# Shaping a nanobody against D-ribose pyranase

The nanobody covers a patch of bacterial D-ribose pyranase made of a helix and its neighbouring loops and strands. The surface is rich in arginine, histidine and aspartate, with small alanines among them. All structures and binding effects here are computed, not measured, and may be mistaken.

Target sequence: MLKHIDPILSPELLYALRAMGHRHDIAIVDANFPCDGGDDRLIRLDGVDGPRALEAIIGVFPLEEQEPHVAWRMIAENDPAKILPVFKDYASVLEKSEGKPIELTAVEPDNFKDRVRAAHTVVVTGERRFYGGVILRKGVIAPE

Starting nanobody: EVQLVESGGGLVQAGGSLRLSCVASGITYEIPAAAWYRQPPGNERDWVATINSRRTELADSVKGRFTVSRDNAKNTLYLQMNSLEPEDTATYYCWDVTSDIWGQGTLVTVSS

Folding the sequences together gives this model.
Amino acid sequence: MLKHIDPILSPELLYALRAMGHRHDIAIVDANFPCDGGDDRLIRLDGVDGPRALEAIIGVFPLEEQEPHVAWRMIAENDPAKILPVFKDYASVLEKSEGKPIELTAVEPDNFKDRVRAAHTVVVTGERRFYGGVILRKGVIAPE
Amino acid sequence: EVQLVESGGGLVQAGGSLRLSCVASGITYEIPAAAWYRQPPGNERDWVATINSRRTELADSVKGRFTVSRDNAKNTLYLQMNSLEPEDTATYYCWDVTSDIWGQGTLVTVSS
């Protein structure tokens, strides 16, 4: 274990997070999410739900601040206004981390899948709730 | 404004090759990830290939026949299509993940 580092951040996940550059995306996906096999981007946290994985990741991951959209979720049940409990959990984790509300931009499930394909890193969790994915864009840490 | 313009489409005989280009303009950064999609006549859009900073990924239906590459100095994405089949007939689109912008598309017709 490391000081100030959440213990669920495995060596593989820490490596991926550090290797990500500005404007690279990380996807955190639910246990039912279709992931292509043999993909070396995939990091499995099977015993961890989505909000717990997000909490650990956002604790070390600088969220982008200079773009209009920095976090994405799926539209659930063909209704962009529908707010599922899993979306509330993700929003709560992000707000606590960032000290302000962070919008989860709602996109069609097919667009979300496309964004996961394009992501630098994909974290597969044990999240059992439908539509239980979130994507984050990496920002920068400004010099002092 | 970000714009994507595809080119290189046309009519080709089965077994032939084409190279598609997608030129991005109006951006202030190197594109971290981009993709090619195609829409066959009368059908829904299908994913073809994705390129990001770590790897390229191709749909199973085009593996071994297509390759994707880019030239970051020119902000250009390429799709090399070899051993073309009539089933590859479609309008081909490029997509920039960062800007969420799609090109207008370029038509590829593969004759038997």
């Amino acid at each position: 274990m490391l000081k100030h580092i959440d213990p669920i951040l495995s060596p593989e996940l820490l490596y991926a997070l550090r290797a990500m550059g500005h404007r690279h995306d990380i996807a955190i996906v639910d246990a039912n999410f279709p992931c292509d096999g043999g993909d070396d981007r995939l990091i499995r946290l099977d015993g961890v739900d989505g909000p717990r994985a997000l909490e650990a990741i956002i604790g070390v991951f600088p969220l982008e601040e200079q773009e209009p959209h920095v976090a994405w979720r799926m539209i659930a049940e063909n209704d962009p206004a529908k707010i599922l409990p899993v979306f509330k959990d993700y929003a709560s984790v992000l707000e606590k981390s960032e000290g302000k509300p962070i919008e989860l931009t709602a996109v069609e499930p097919d667009n979300f899948k496309d964004r996961v394909r394009a992501a630098h890193t994909v974290v597969v969790t044990g999240e059992r709730r439908f539509y239980g994915g979130v994507i984050l864009r990496k920002g920068v840490i400004a010099p002092e | 404004e970000v714009q994507l313009v595809e080119s290189g489409g046309g009519l080709v005989q089965a077994g032939g090759s084409l190279r598609l280009s997608c030129v991005a303009s109006g951006i202030t950064y190197e594109i971290p990830a981009a993709a090619w999609y195609r829409q066959p006549p009368g059908n829904e859009r299908d994913w073809v290939a994705t390129i990001n900073s770590r790897r390229t990924e191709l749909a199973d239906s085009v593996k071994g026949r297509f390759t994707v590459s880019r030239d970051n100095a020119k902000n250009t994405l390429y799709l090399q299509m070899n051993s073309l089949e009539p089933e590859d007939t479609a309008t081909y689109y490029c997509w920039d993940v960062t800007s969420d912008i799609w090109g207008q598309g370029t038509l590829v017709t593969v004759s038997s």

Numbering runs sequentially along each chain, not by an antibody scheme. Residues belong to the nanobody unless marked as the target's. Each variant is built on, and compared with, the best design so far.

## CDR1 and the ends of CDR3

P32 rests against target R23 and H24, and W95 against target D114 and R115. Would dropping P32D/W95R mean missing a better binder? No, predicted binding falls steeply. No reliable bound structure emerges. Both changes put charge where a nonpolar ring sat, and either could be responsible.

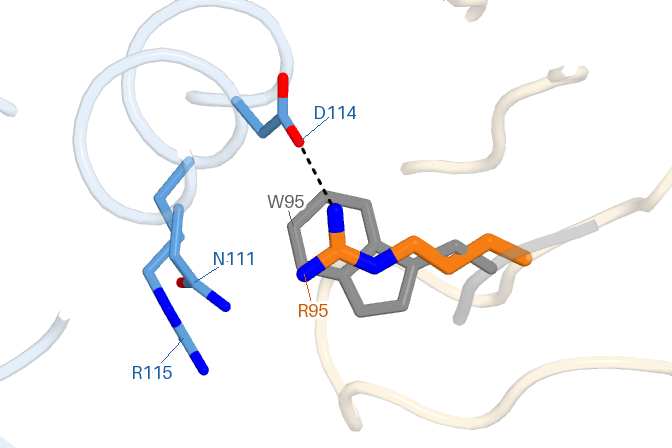
W95R near target N111, D114 and R115, with the old side chain gray, the new one orange and target residues blue. Here and below, any dashes link polar atoms that lie close in one sampled model; the discussion ignores those that don't recur across predictions.

D100 forms a salt bridge with target R115. How does D100P change binding? It leaves predicted binding about as it is, and D100 stays. Proline makes no lasting contact, while N52 gains a hydrogen bond to the backbone of target A118. The salt bridge seems dispensable.

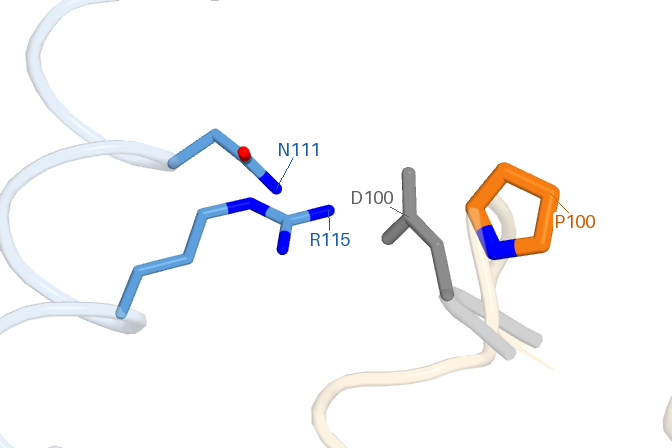
D100P beside target N111 and R115.

## Along CDR2

T56 has no lasting contact with the target. Does T56S undermine the design? No, it improves predicted binding and is carried forward. Serine makes no lasting contact either, so the contacts do not explain the gain.

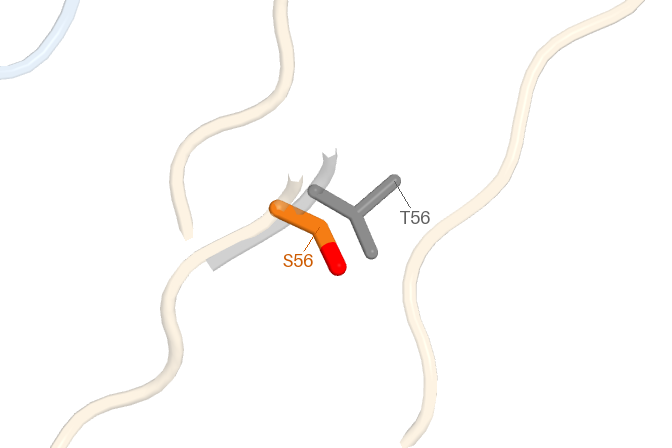
T56S, with no target residue near enough to draw.

T50 lies against target R117 and A118. After T50H, how well does the nanobody bind? Probably far less well. The variant has no dependable modelled placement, perhaps because a histidine ring is too large to fit against the helix.

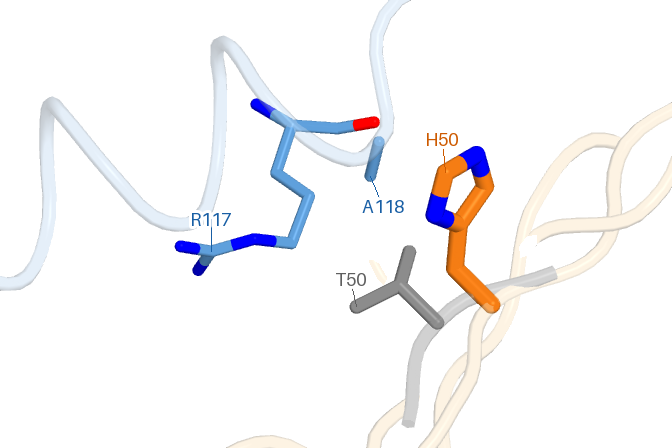
T50H beside target R117 and A118.

Y29 leans on target R23, while R54 touches target H120 and hydrogen-bonds to its backbone. Would skipping Y29G/R54Y cost us a better binder? No, binding is predicted to decline sharply, and no clear binding mode remains. Losing the ring at 29 or the flexible, charged side chain at 54 could account for it.

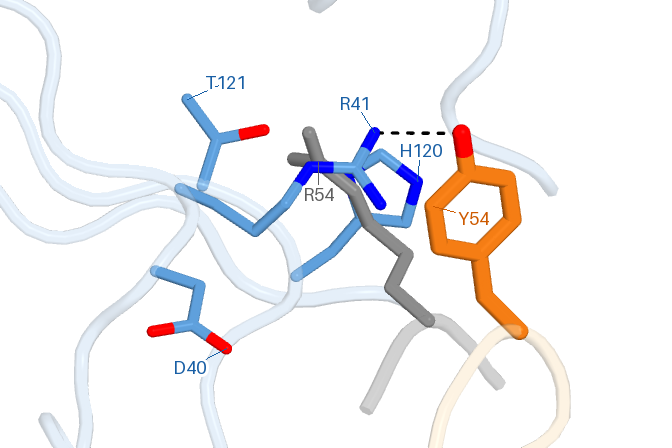
R54Y among target D40, R41, H120 and T121.

## Around target R23

P32 contacts target R23 and H24, whereas S99 has no steady partner. What does P32I/S99D do to binding? It boosts predicted binding, and both changes are kept. D99 forms a salt bridge with target R23, and I32 only grazes target R23 and H24. Elsewhere, R55 gains a hydrogen bond to the backbone of target R117, V97 meets target R115, and Y29 leaves target R23. The new charge pair is a plausible cause, though neither change is tested alone.

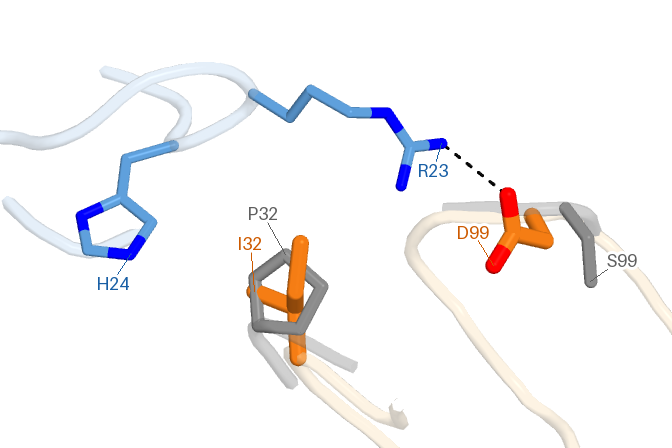
P32I/S99D beside target R23 and H24.

Y29 now lacks a steady contact, and I32 brushes target R23 and H24. Does Y29F/I32V undo that progress? No, it keeps pace in the prediction, but is not adopted. F29 skims target R23, and V32 makes the same faint contacts as isoleucine. Such light contacts appear to tolerate conservative swaps.

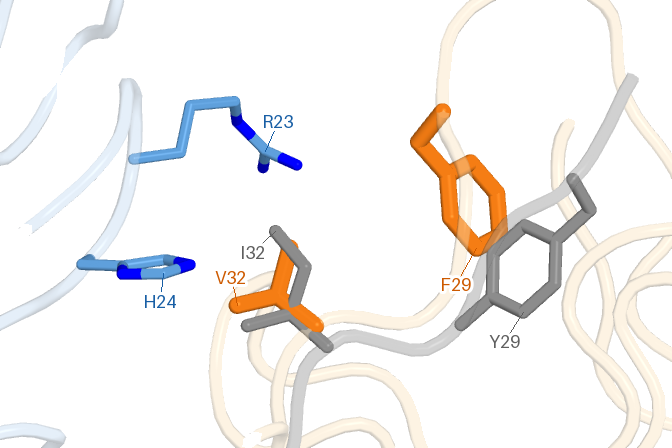
Y29F/I32V beside target R23 and H24.

## Backbone contacts and the turn of CDR2

N52 hydrogen-bonds to the backbone of target A118 and A119, and the backbone of T98 bonds to target R137. How well does the nanobody bind after N52R/T98E? Probably much less well, and it finds no convincing position on the target. Arginine may be too long to replace asparagine's close bonds, and glutamate at 98 may add to the damage.

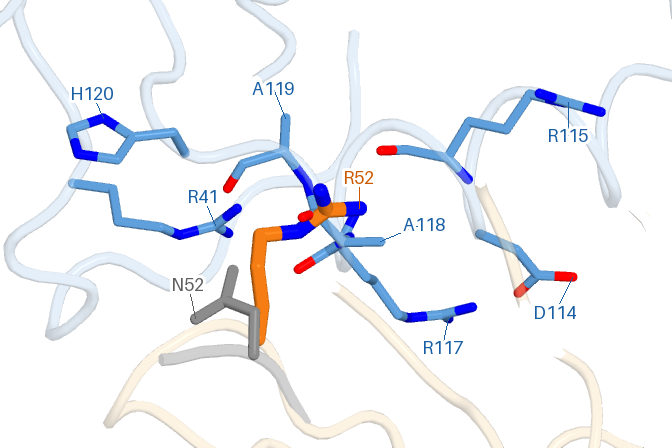
N52R, with the variant laid onto the earlier design's pose, near target R117, A118, A119 and H120.

S53 has no steady partner. R55 bonds to the backbone of target R117 and presses against target R41, a like charge. Would leaving out S53E/R55H mean passing over a better binder? Yes, it is predicted to bind better and becomes the best design so far. E53 hydrogen-bonds to target H24, H55 touches and hydrogen-bonds to target R41, and R54 gains a bond to the backbone of target D40. A mostly neutral histidine probably eases the repulsion, although E53 may share the credit.

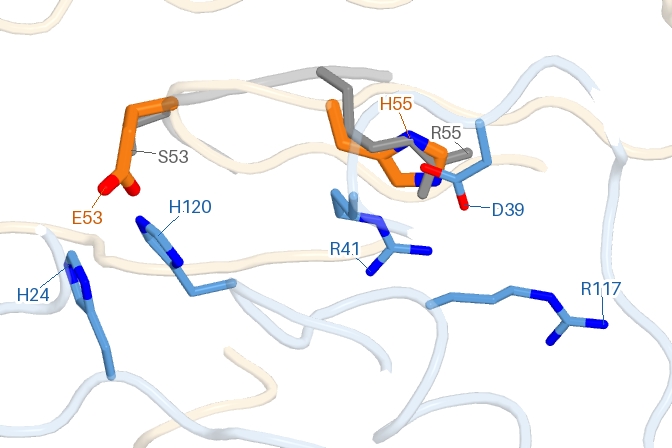
S53E/R55H among target H24, D39, R41, R117 and H120.

H55 now bonds to target R41, and T98 still reaches target R137 through its backbone. How does H55D/T98W affect binding? It severely erodes predicted binding, leaving no trustworthy model of the complex. Aspartate might be expected to suit a nearby arginine, so the bulky tryptophan is a suspect, but the effects cannot be separated.

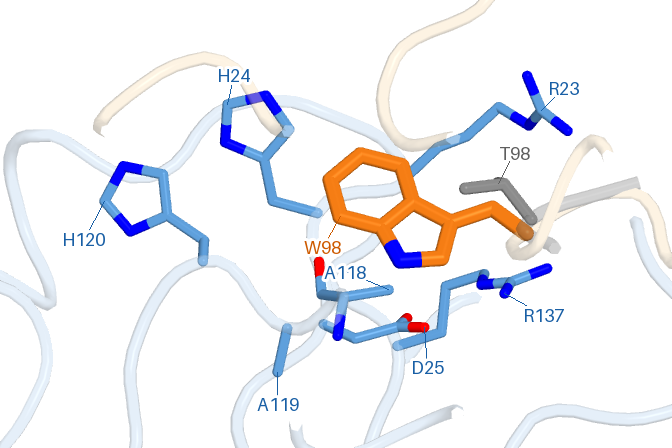
T98W near target R23, H24, A118 and R137.

Does T98D alone, at the residue whose backbone bonds to target R137, undermine the best design so far? Yes, predicted binding is far weaker. The backbone of D98 bonds to target R23 and R137, and I32 meets target H24, but Y37 no longer lies snugly against target D114, nor V97 against target R115. The acid may draw CDR3 toward target R23 and R137 at the expense of the fit on the helix.

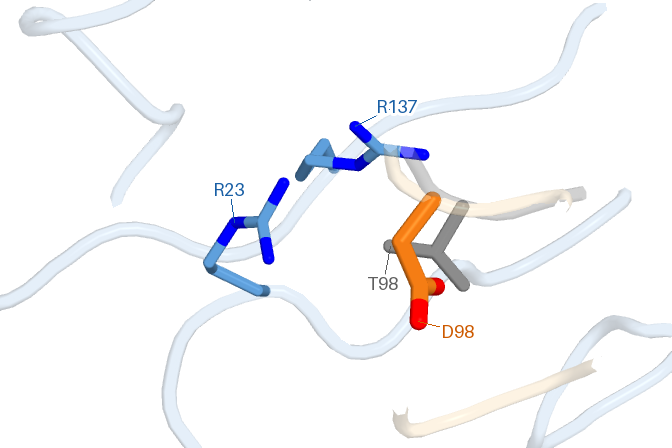
T98D beside target R23 and R137.

T50 sits on target R117 and A118, and N52 bonds to the backbone of target A118 and A119. Where does T50N/N52D leave binding? Probably far weaker than before. N50 touches target R117 and bonds to its backbone, but D52 hardly reaches target A118. A33 loses target A118, and R54 loses target D40 and R41. Unlike asparagine, a charged aspartate cannot donate hydrogen bonds to backbone carbonyls, which may loosen the loop.

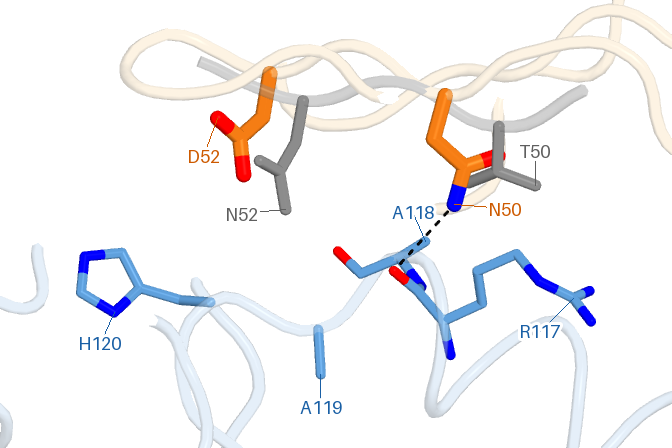
T50N/N52D beside target R117, A118, A119 and H120.

## Around target R41

I32 rests on target R23. R54 lies along target R41 and H120, bonding to that histidine and to the backbone of target D40. Would discarding I32Q/R54Q forfeit a better binder? No, predicted binding declines. Q32 bonds to the backbone of target H22, Q54 retains only target H120, and E57 loses its salt bridge with target R117. The shorter glutamine may be unable to span the site as R54 does.

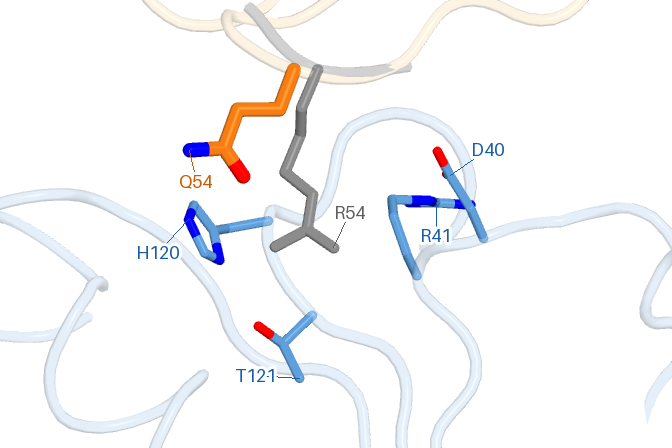
R54Q among target D40, R41, H120 and T121.

H55 bonds to target R41, and D99 pairs with target R23. What happens when H55R/D99S restores the starting residues? Computed binding weakens. S99 has no lasting contact, and R55 again crowds the positive target R41, despite forming a salt bridge with target D39. This suggests that at least one of H55 and D99 contributes to the earlier gains.

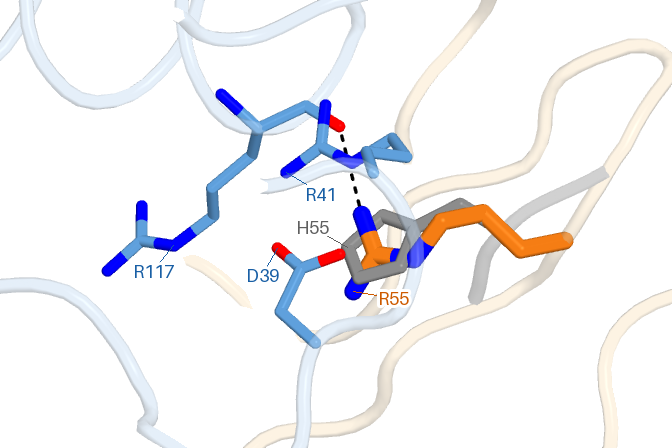
H55R beside target D39, R41 and R117.

R54 spans target D40, R41 and H120, and the backbone of T98 bonds to target R137. Does R54Q/T98L undercut the design? Yes, it is expected to bind less well. Q54 keeps only a hydrogen bond to target H120, and L98 touches target R137 without the backbone bond. Either loss could matter.

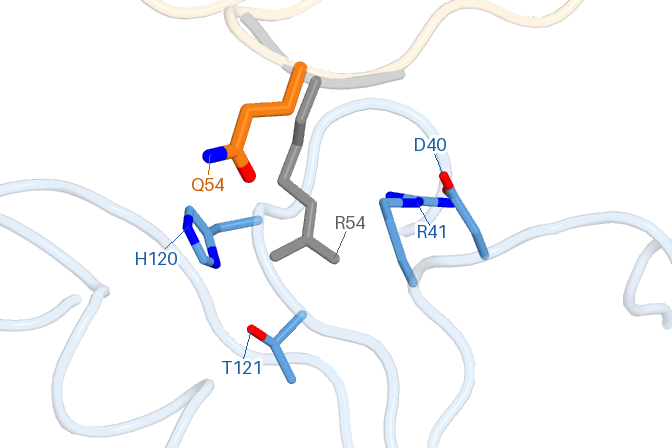
R54Q with target D40, R41, H120 and T121 around it.

E57 lies against target R117 and forms a salt bridge with it. After E57H, how well does the nanobody bind? Probably far less well. H57 instead touches and bonds to target R41, H55 loses its bond to that residue, and R54 loses target D40 and R41. The glutamate's salt bridge seems to help hold its neighbours in place.

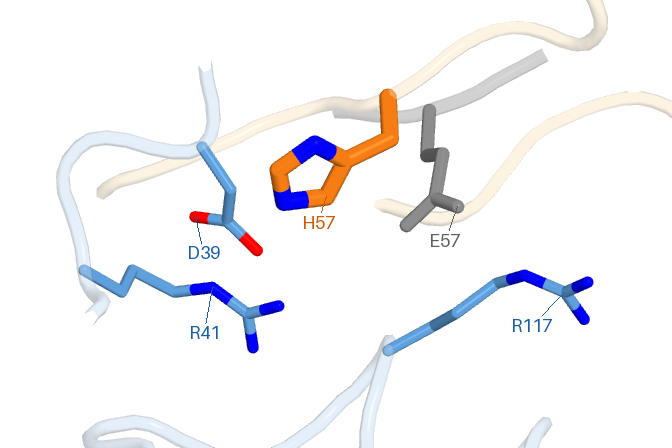
E57H beside target D39, R41 and R117.

With H55 bonded to target R41 and E57 paired with target R117, would setting aside H55I/E57G mean overlooking a better binder? No, modelled binding drops. I55 touches target R41 but cannot hydrogen-bond through its side chain, G57 has no steady partner, and R54 loses its bond to target D40. The missing polar contacts are the likely cost.

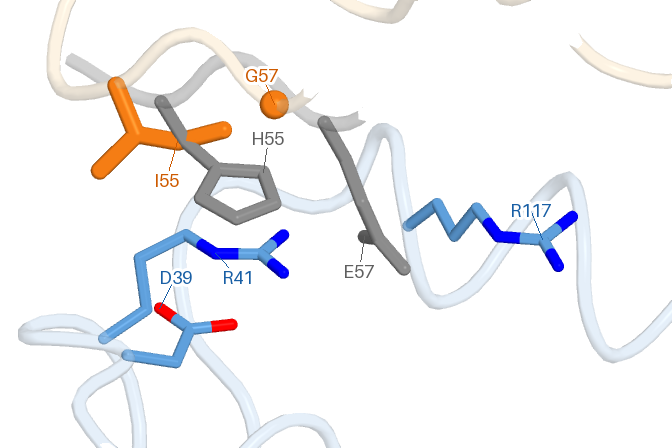
H55I/E57G beside target D39, R41 and R117.

## The whole interface

The best design overall carries P32I/S53E/R55H/T56S/S99D. It is predicted to bind far better than the starting nanobody, with a confidently modelled interface.

Final nanobody: EVQLVESGGGLVQAGGSLRLSCVASGITYEIIAAAWYRQPPGNERDWVATINERHSELADSVKGRFTVSRDNAKNTLYLQMNSLEPEDTATYYCWDVTDDIWGQGTLVTVSS

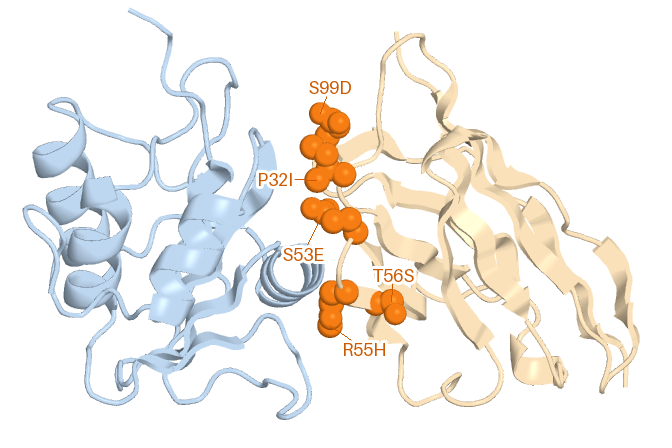
The final complex, with the target pale blue, the nanobody pale orange and side chains that differ from the start as orange spheres.

On the target's helix, the predictions favor a close fit: compact T50 against target R117 and A118, and the N52 amide bonded to the backbone of target A118 and A119. The aromatic Y37, W47 and W95 and the small nonpolar A33 and V97 also cover the helix, although only W95 among them is varied, and never alone.

Around the helix, they favor partners for the target's arginines and histidines. That means acids at 57 and 99 for target R117 and R23, glutamate at 53 for target H24, a neutral hydrogen-bonding side chain at 55 for target R41, and a long arginine at 54 spanning target D40 to H120. They also prefer serine to threonine at 56, and accept isoleucine or valine at 32 and the loss of the acid at 100.

The predictions argue against bulk at 50, removing the acid at 57, and replacing N52, R54 or T98, though the evidence for 52 and 54 comes only from paired changes. Even on this arginine-rich surface, an acid needs the right position: aspartate belongs to an improved design at 99, yet is predicted to weaken binding greatly at 98.